A tyrosine on an exposed strand marks this site on a bacterial acyl-CoA thioesterase. A binder can meet it in two ways, by hydrogen bonding to its backbone and by packing against its ring. Every structure here was modeled, so each effect on binding is a prediction rather than a measurement.

The target: MSFEELVPESSYIVRFSDCDPFGHLNNARYIDYFINAREDHLRDTYDMDLADYAKEGLGWVVSGHDIVYVRPANYNERIVIRSSLIAMDANRLWVEMTMLNAEGTQLKAMLWSRFTPIDVRTGRRCEHPDSFIDSFKRLVLPQAAPGESLQERASRLAKALKAAEPAA

The starting minibinder: GSYYVVYVYVSLLDGDGKPKTRFFEAPARASSKDARRFSDETAQEFYNRFRDRADDDDMISIRIEFYPAD

The 70-residue binder laid its third strand along the target's S63 to Y69, pairing backbone to backbone, while its helix lay against the target's N26 to D32. Each mutant was compared with the baseline, the best design up to that point. All mutations below are in the binder.

## Two strand neighbors

The first mutant, S61->D with I62->V, was predicted to diminish binding sharply. S61 had packed on the target's V68, while I62 paired with its I67 and touched its Y69. The mutant could not be placed reliably. Aspartate is a poor strand former and may have been unwelcome beside a valine, but the two mutations were not separated.

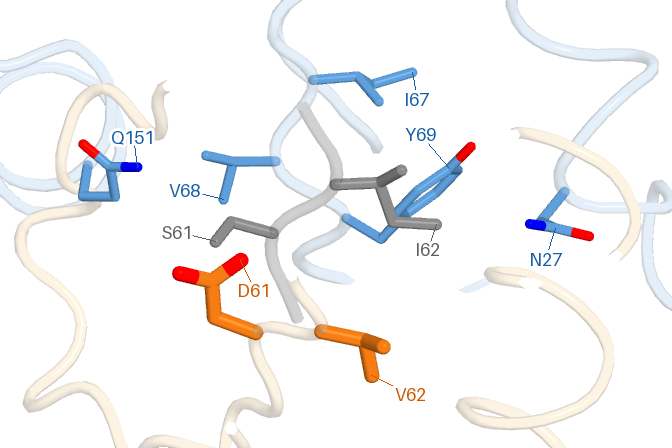
I62->V and S61->D overlaid on the earlier pose near target I67, V68 and Y69, with old side chains gray, new ones orange and target residues blue. Only one of the repeated predictions is pictured each time, with dashes for its possible hydrogen bonds; the discussion ignores those that don't recur across predictions.

## Positions 17 and 43

Combining G17->A and A43->L was predicted to diminish binding. Both positions had only grazed the target. Now A17, in a loop, packed on the target's Q151 and E152, and L43, in the helix, reached its A28. Binder S61 also engaged target Q151, though binder M59 lost target S155. The added contacts don't explain the decline.

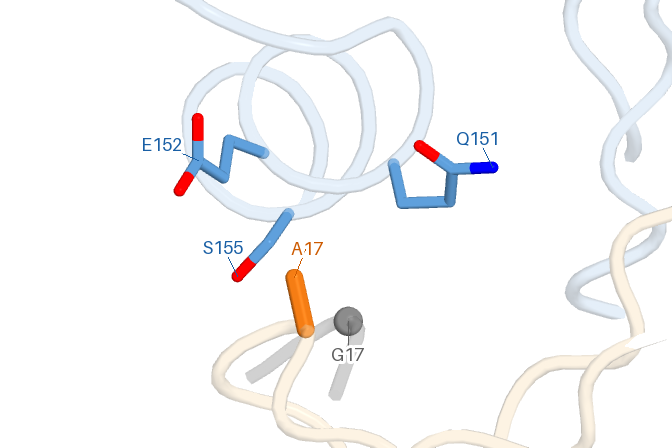
G17->A beside target Q151, E152 and S155.

## A ring at 57

Predicted binding diminished steeply with D57->F. The loop aspartate had formed a salt bridge with the target's R71, which phenylalanine cannot do, and no dependable pose emerged. That charge pair probably helped anchor the entrance to the binder's pairing strand.

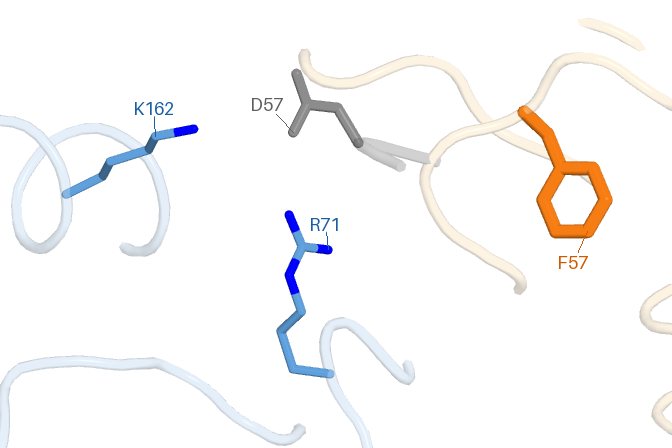
D57->F overlaid on the earlier pose near target R71 and K162.

## Loop, helix and strand

Together, G17->Y, R51->T, M59->L and I62->T were predicted to diminish binding greatly. They put a large ring in a loop, removed a salt bridge to target D20, reshaped the side chain lying on target V68 and V70, and set a polar group where isoleucine had met target Y69. The placement became uncertain, and no single mutation could be blamed.

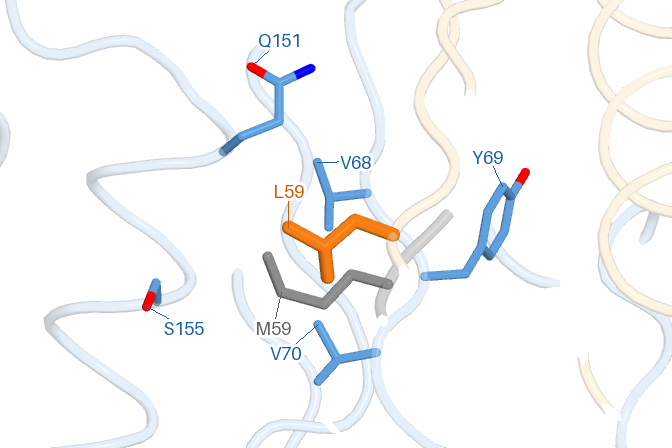
M59->L among target V68, Y69, V70, Q151 and S155.

## Acids on the helix

The pair R36->E and Q44->D was predicted to diminish binding. R36 had formed a salt bridge with the target's D32, and glutamate left two negative charges close together. D44 kept the hydrogen bond to target N26, but binder F66 lost its backbone bond to target S63. Repulsion at 36 was a plausible cause, though it was not tested alone.

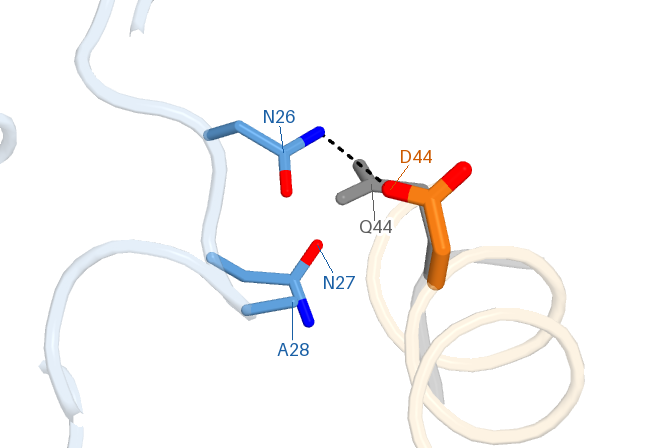
Q44->D near target N26, N27 and A28.

## Shorter side chains

Q44->N with I62->V was predicted to boost binding, and this mutant became the baseline. V62 kept the backbone pairing with target I67 and the packing on target Y69. N44 merely brushed target N26 and N27, and binder D40 lost its salt bridge to target R29, so the contacts offered no clear reason for the gain. Valine's acceptance here did make S61->D the likelier problem in the first mutant.

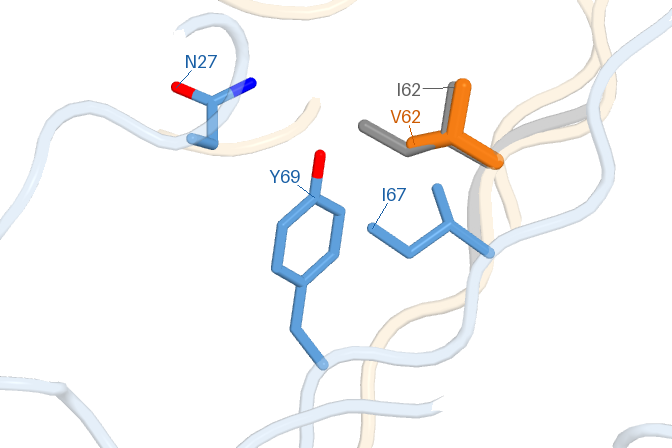
I62->V beside target N27, I67 and Y69.

## Tyrosine at 65

A large drop in predicted binding followed E65->Y. Neither side chain made much contact with the target's nearby S63 and R114. However, binder F66 lost its backbone bond to target S63, and binder S61 traded packing on target V68 for a hydrogen bond to target Q151. The bulky ring may have disturbed how the strands lay together.

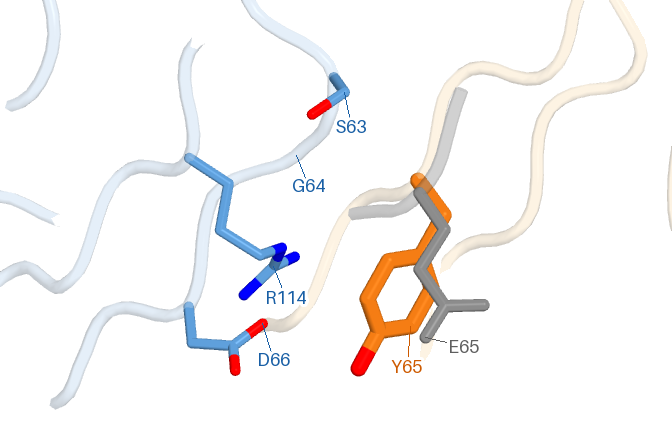
E65->Y near target S63, G64, D66 and R114.

## Tyrosine at 66

One position along, F66->Y was predicted to boost binding and was carried forward. Like phenylalanine, tyrosine packed on the target's V62 and S63 and made a backbone bond to that serine. The hydroxyl found no new partner, though it may have suited a partly exposed spot toward the end of the strand.

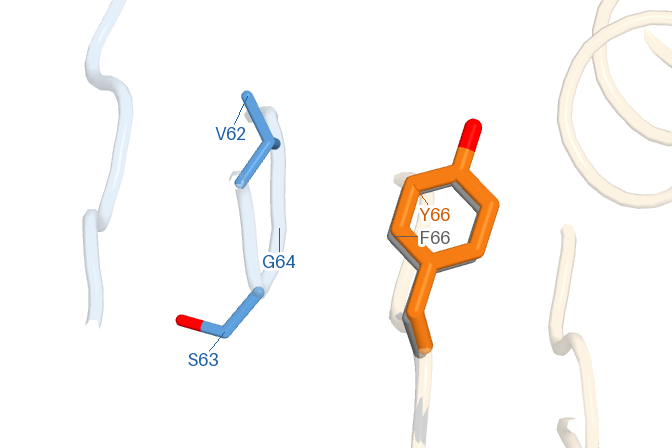
F66->Y against target V62, S63 and G64.

## Positions 15 and 30

With G15->S and A30->V, the model predicted a boost in binding, and both joined the baseline. S15 preserved the loop's backbone bond to target S155, while position 30 stayed off the interface. Binder N44 gained packing on target N27. Serine is less flexible than glycine and valine favors strands, so either might have steadied the binder's own fold.

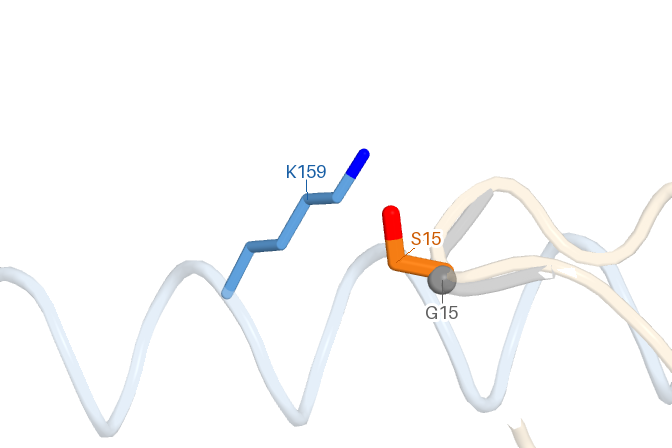
G15->S near target K159.

## Two isoleucines

K18->I and Y47->I left predicted binding about the same, so the baseline stood. Position 18 had no lasting contact with the target either way. I47 packed on target N27 and Y69 as the tyrosine had, suggesting that this helix position did not need a ring. Nearby, binder N44 switched its hydrogen bond from target N26 to N27, and binder V62 lost contact with target Y69.

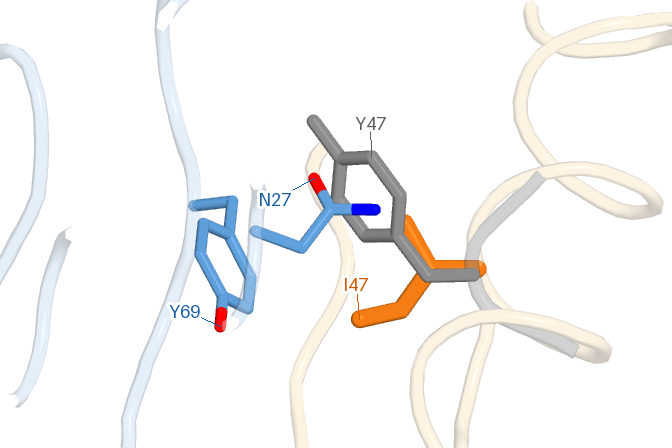
Y47->I against target N27 and Y69.

## Two alanines

Pairing G17->A with R51->A made no real difference to predicted binding. A17 again packed on target Q151 and E152, and binder S61 hydrogen bonded to that glutamine. A51 gave up the salt bridge to target D20. Either the bridge mattered little or the gains made up for it.

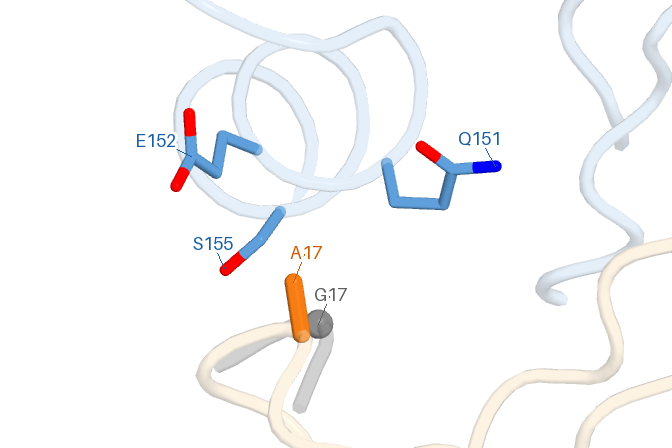
G17->A near target Q151, E152 and S155.

## Position 17 alone

By itself, G17->A also left predicted binding essentially unchanged and was not kept. It made the same new contacts with target Q151 and E152, this time with binder R51 intact. The similar results suggested that the bridge to target D20 was dispensable here.

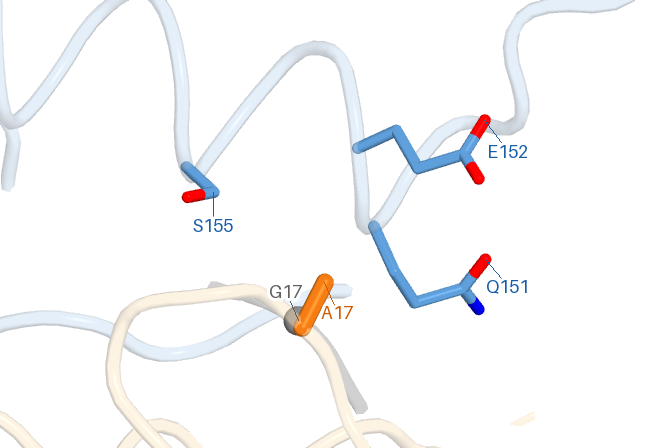
The single mutation G17->A beside target Q151, E152 and S155.

## Revisiting isoleucine

Predicted binding held steady for G17->A with V62->I. A17 behaved as before, and I62 matched valine's pairing with target I67 and packing on target Y69. The two side chains looked interchangeable, hinting that Q44->N had driven the earlier gain when it arrived with I62->V.

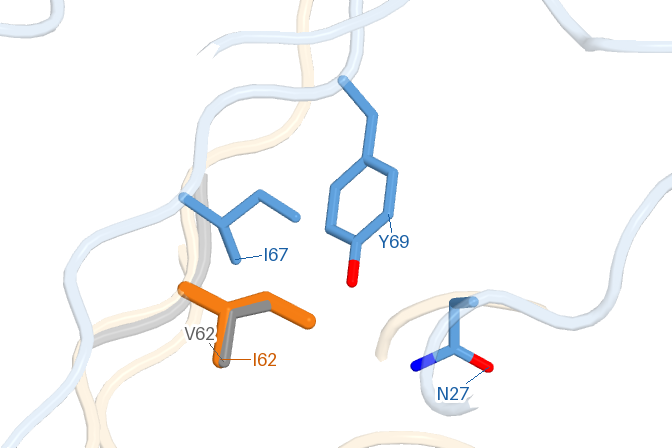
V62->I beside target N27, I67 and Y69.

## Loops and helix

The combination of G17->A, F23->A, R36->K and A43->L was predicted to boost binding and became the baseline. A17 packed on target Q151 and E152, while position 23 remained away from the interface. K36 kept the salt bridge to target D32 but dropped arginine's bond to the backbone of target A28, which binder N44 now bonded instead. L43 covered target N27 and A28.

G17->A and A43->L had fared worse as a pair on the starting design, so their value apparently depended on the surrounding sequence. No one mutation could take the credit.

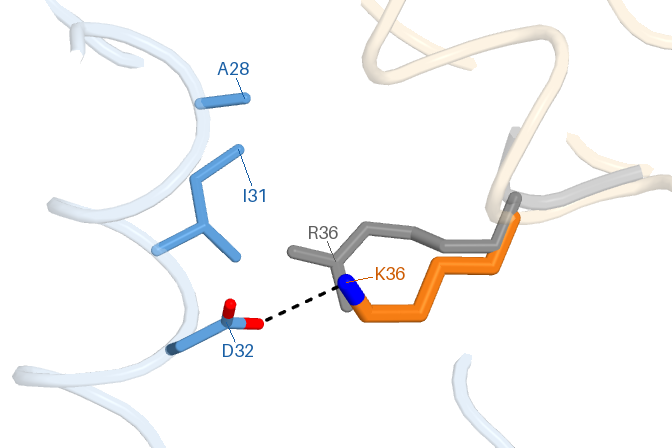
R36->K near target A28, I31 and D32.

## Moving a glutamate

L43->E with E65->Q was predicted to diminish binding. E43 hydrogen bonded to target Y69 but no longer packed on target A28. In the baseline, E65 had formed a salt bridge with target R114, and glutamine reduced this to a hydrogen bond. Binder R51 also lost its bridge to target D20. Partly burying a charge at 43 or weakening the pairing at 65 could each have been costly.

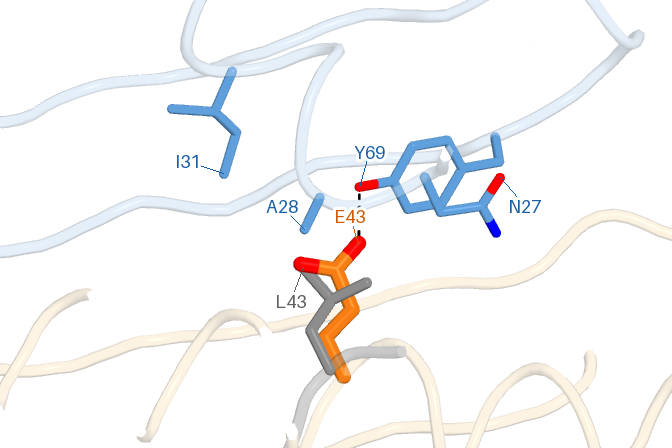
L43->E among target N27, A28, I31 and Y69.

## One carbon longer

Binding was predicted to diminish with D57->E and V62->L. D57 had by now bridged both R71 and K162 of the target, whereas the longer glutamate held only R71. L62 kept the backbone pairing and the contact with target Y69, but lost valine's packing on target I67. Either loss might have mattered.

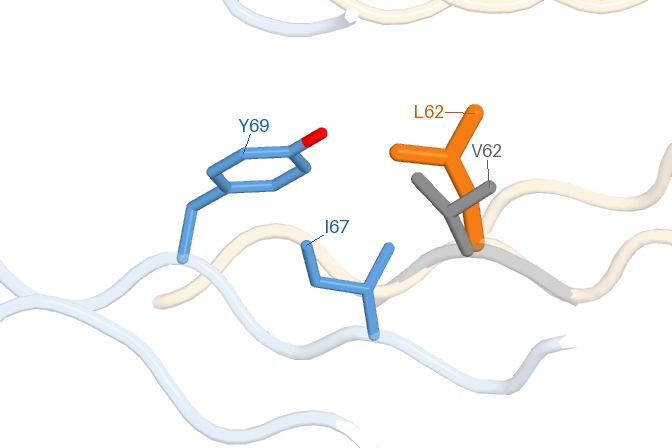
V62->L beside target I67 and Y69.

## Positions 31 and 69

S31->L and A69->V had no appreciable effect on predicted binding. Neither strand position touched the target consistently, before or after, so the added hydrophobic bulk had no partner across the interface.

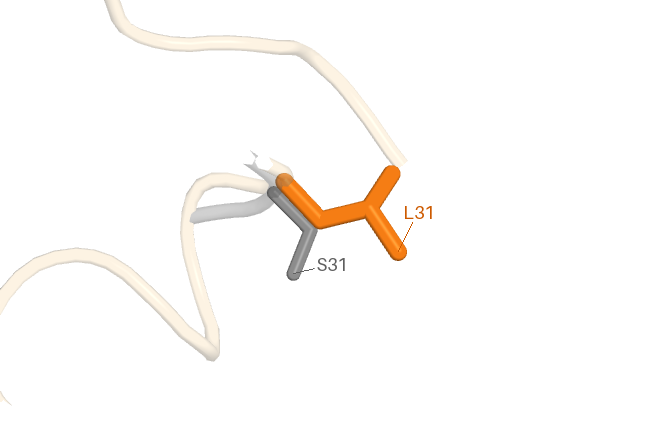
S31->L, with no target residue close enough to draw.

## Leucine alone

On its own, V62->L was predicted to diminish binding, so it could account for the decline seen when it accompanied D57->E. Packing on target I67 disappeared again, as did the bridges from binder R51 to target D20 and binder D57 to target K162. Valine and isoleucine branch right next to the backbone, which favors strands. Leucine branches farther out and probably fitted less well.

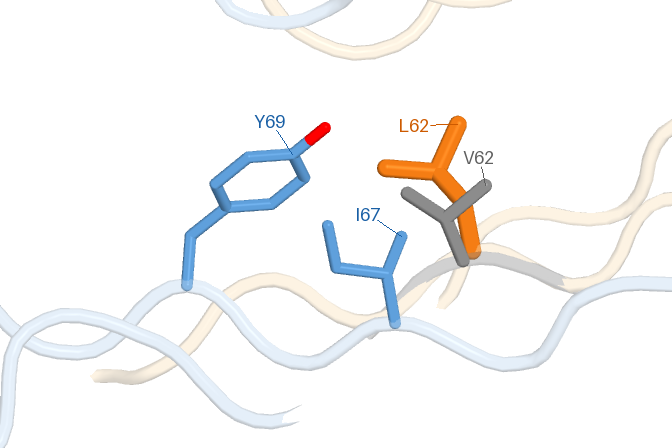
The single mutation V62->L near target I67 and Y69.

## What this target wants

The best design carried G15->S, G17->A, F23->A, A30->V, R36->K, A43->L, Q44->N, I62->V and F66->Y. It had a confidently modeled interface and was predicted to bind far better than the start.

Its sequence: GSYYVVYVYVSLLDSDAKPKTRAFEAPARVSSKDAKRFSDETLNEFYNRFRDRADDDDMISVRIEYYPAD

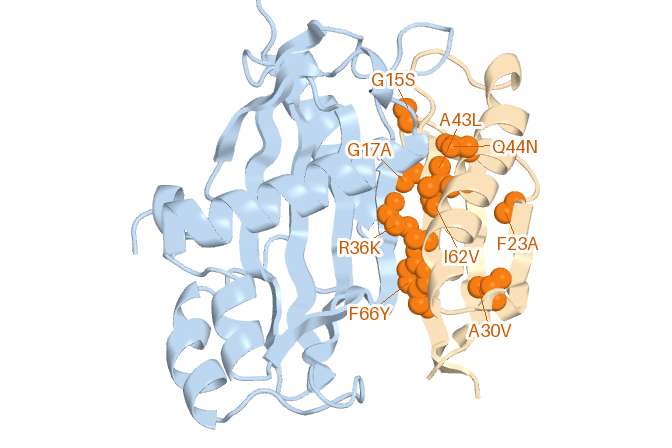
The final complex, with the target pale blue, the binder pale orange and side chains that differ from the start as orange spheres.

The predictions favored an intact strand at the center, with binder positions 60, 62, 64 and 66 pairing to the backbone of target Y69, I67, H65 and S63. Position 62 suited valine or isoleucine, and 66 preferred tyrosine to phenylalanine. Binder M59 covered target V68 and V70, though its contribution was never isolated.

Around that strand, they favored complementary charges: binder D57 facing target R71 and K162, binder E65 facing target R114, and lysine or arginine at 36 facing target D32. The helix did best with L43 and N44 over target N27 and A28, and accepted tyrosine or isoleucine at 47 against target Y69. Small residues at 15 and 17 sat comfortably by the target's Q151 to S155.

The clearest things to avoid were phenylalanine at 57, tyrosine at 65 and leucine at 62, each predicted to diminish binding alone. Acids at 36, 43, 44 and 61 were also suspect, although they appeared only alongside other mutations.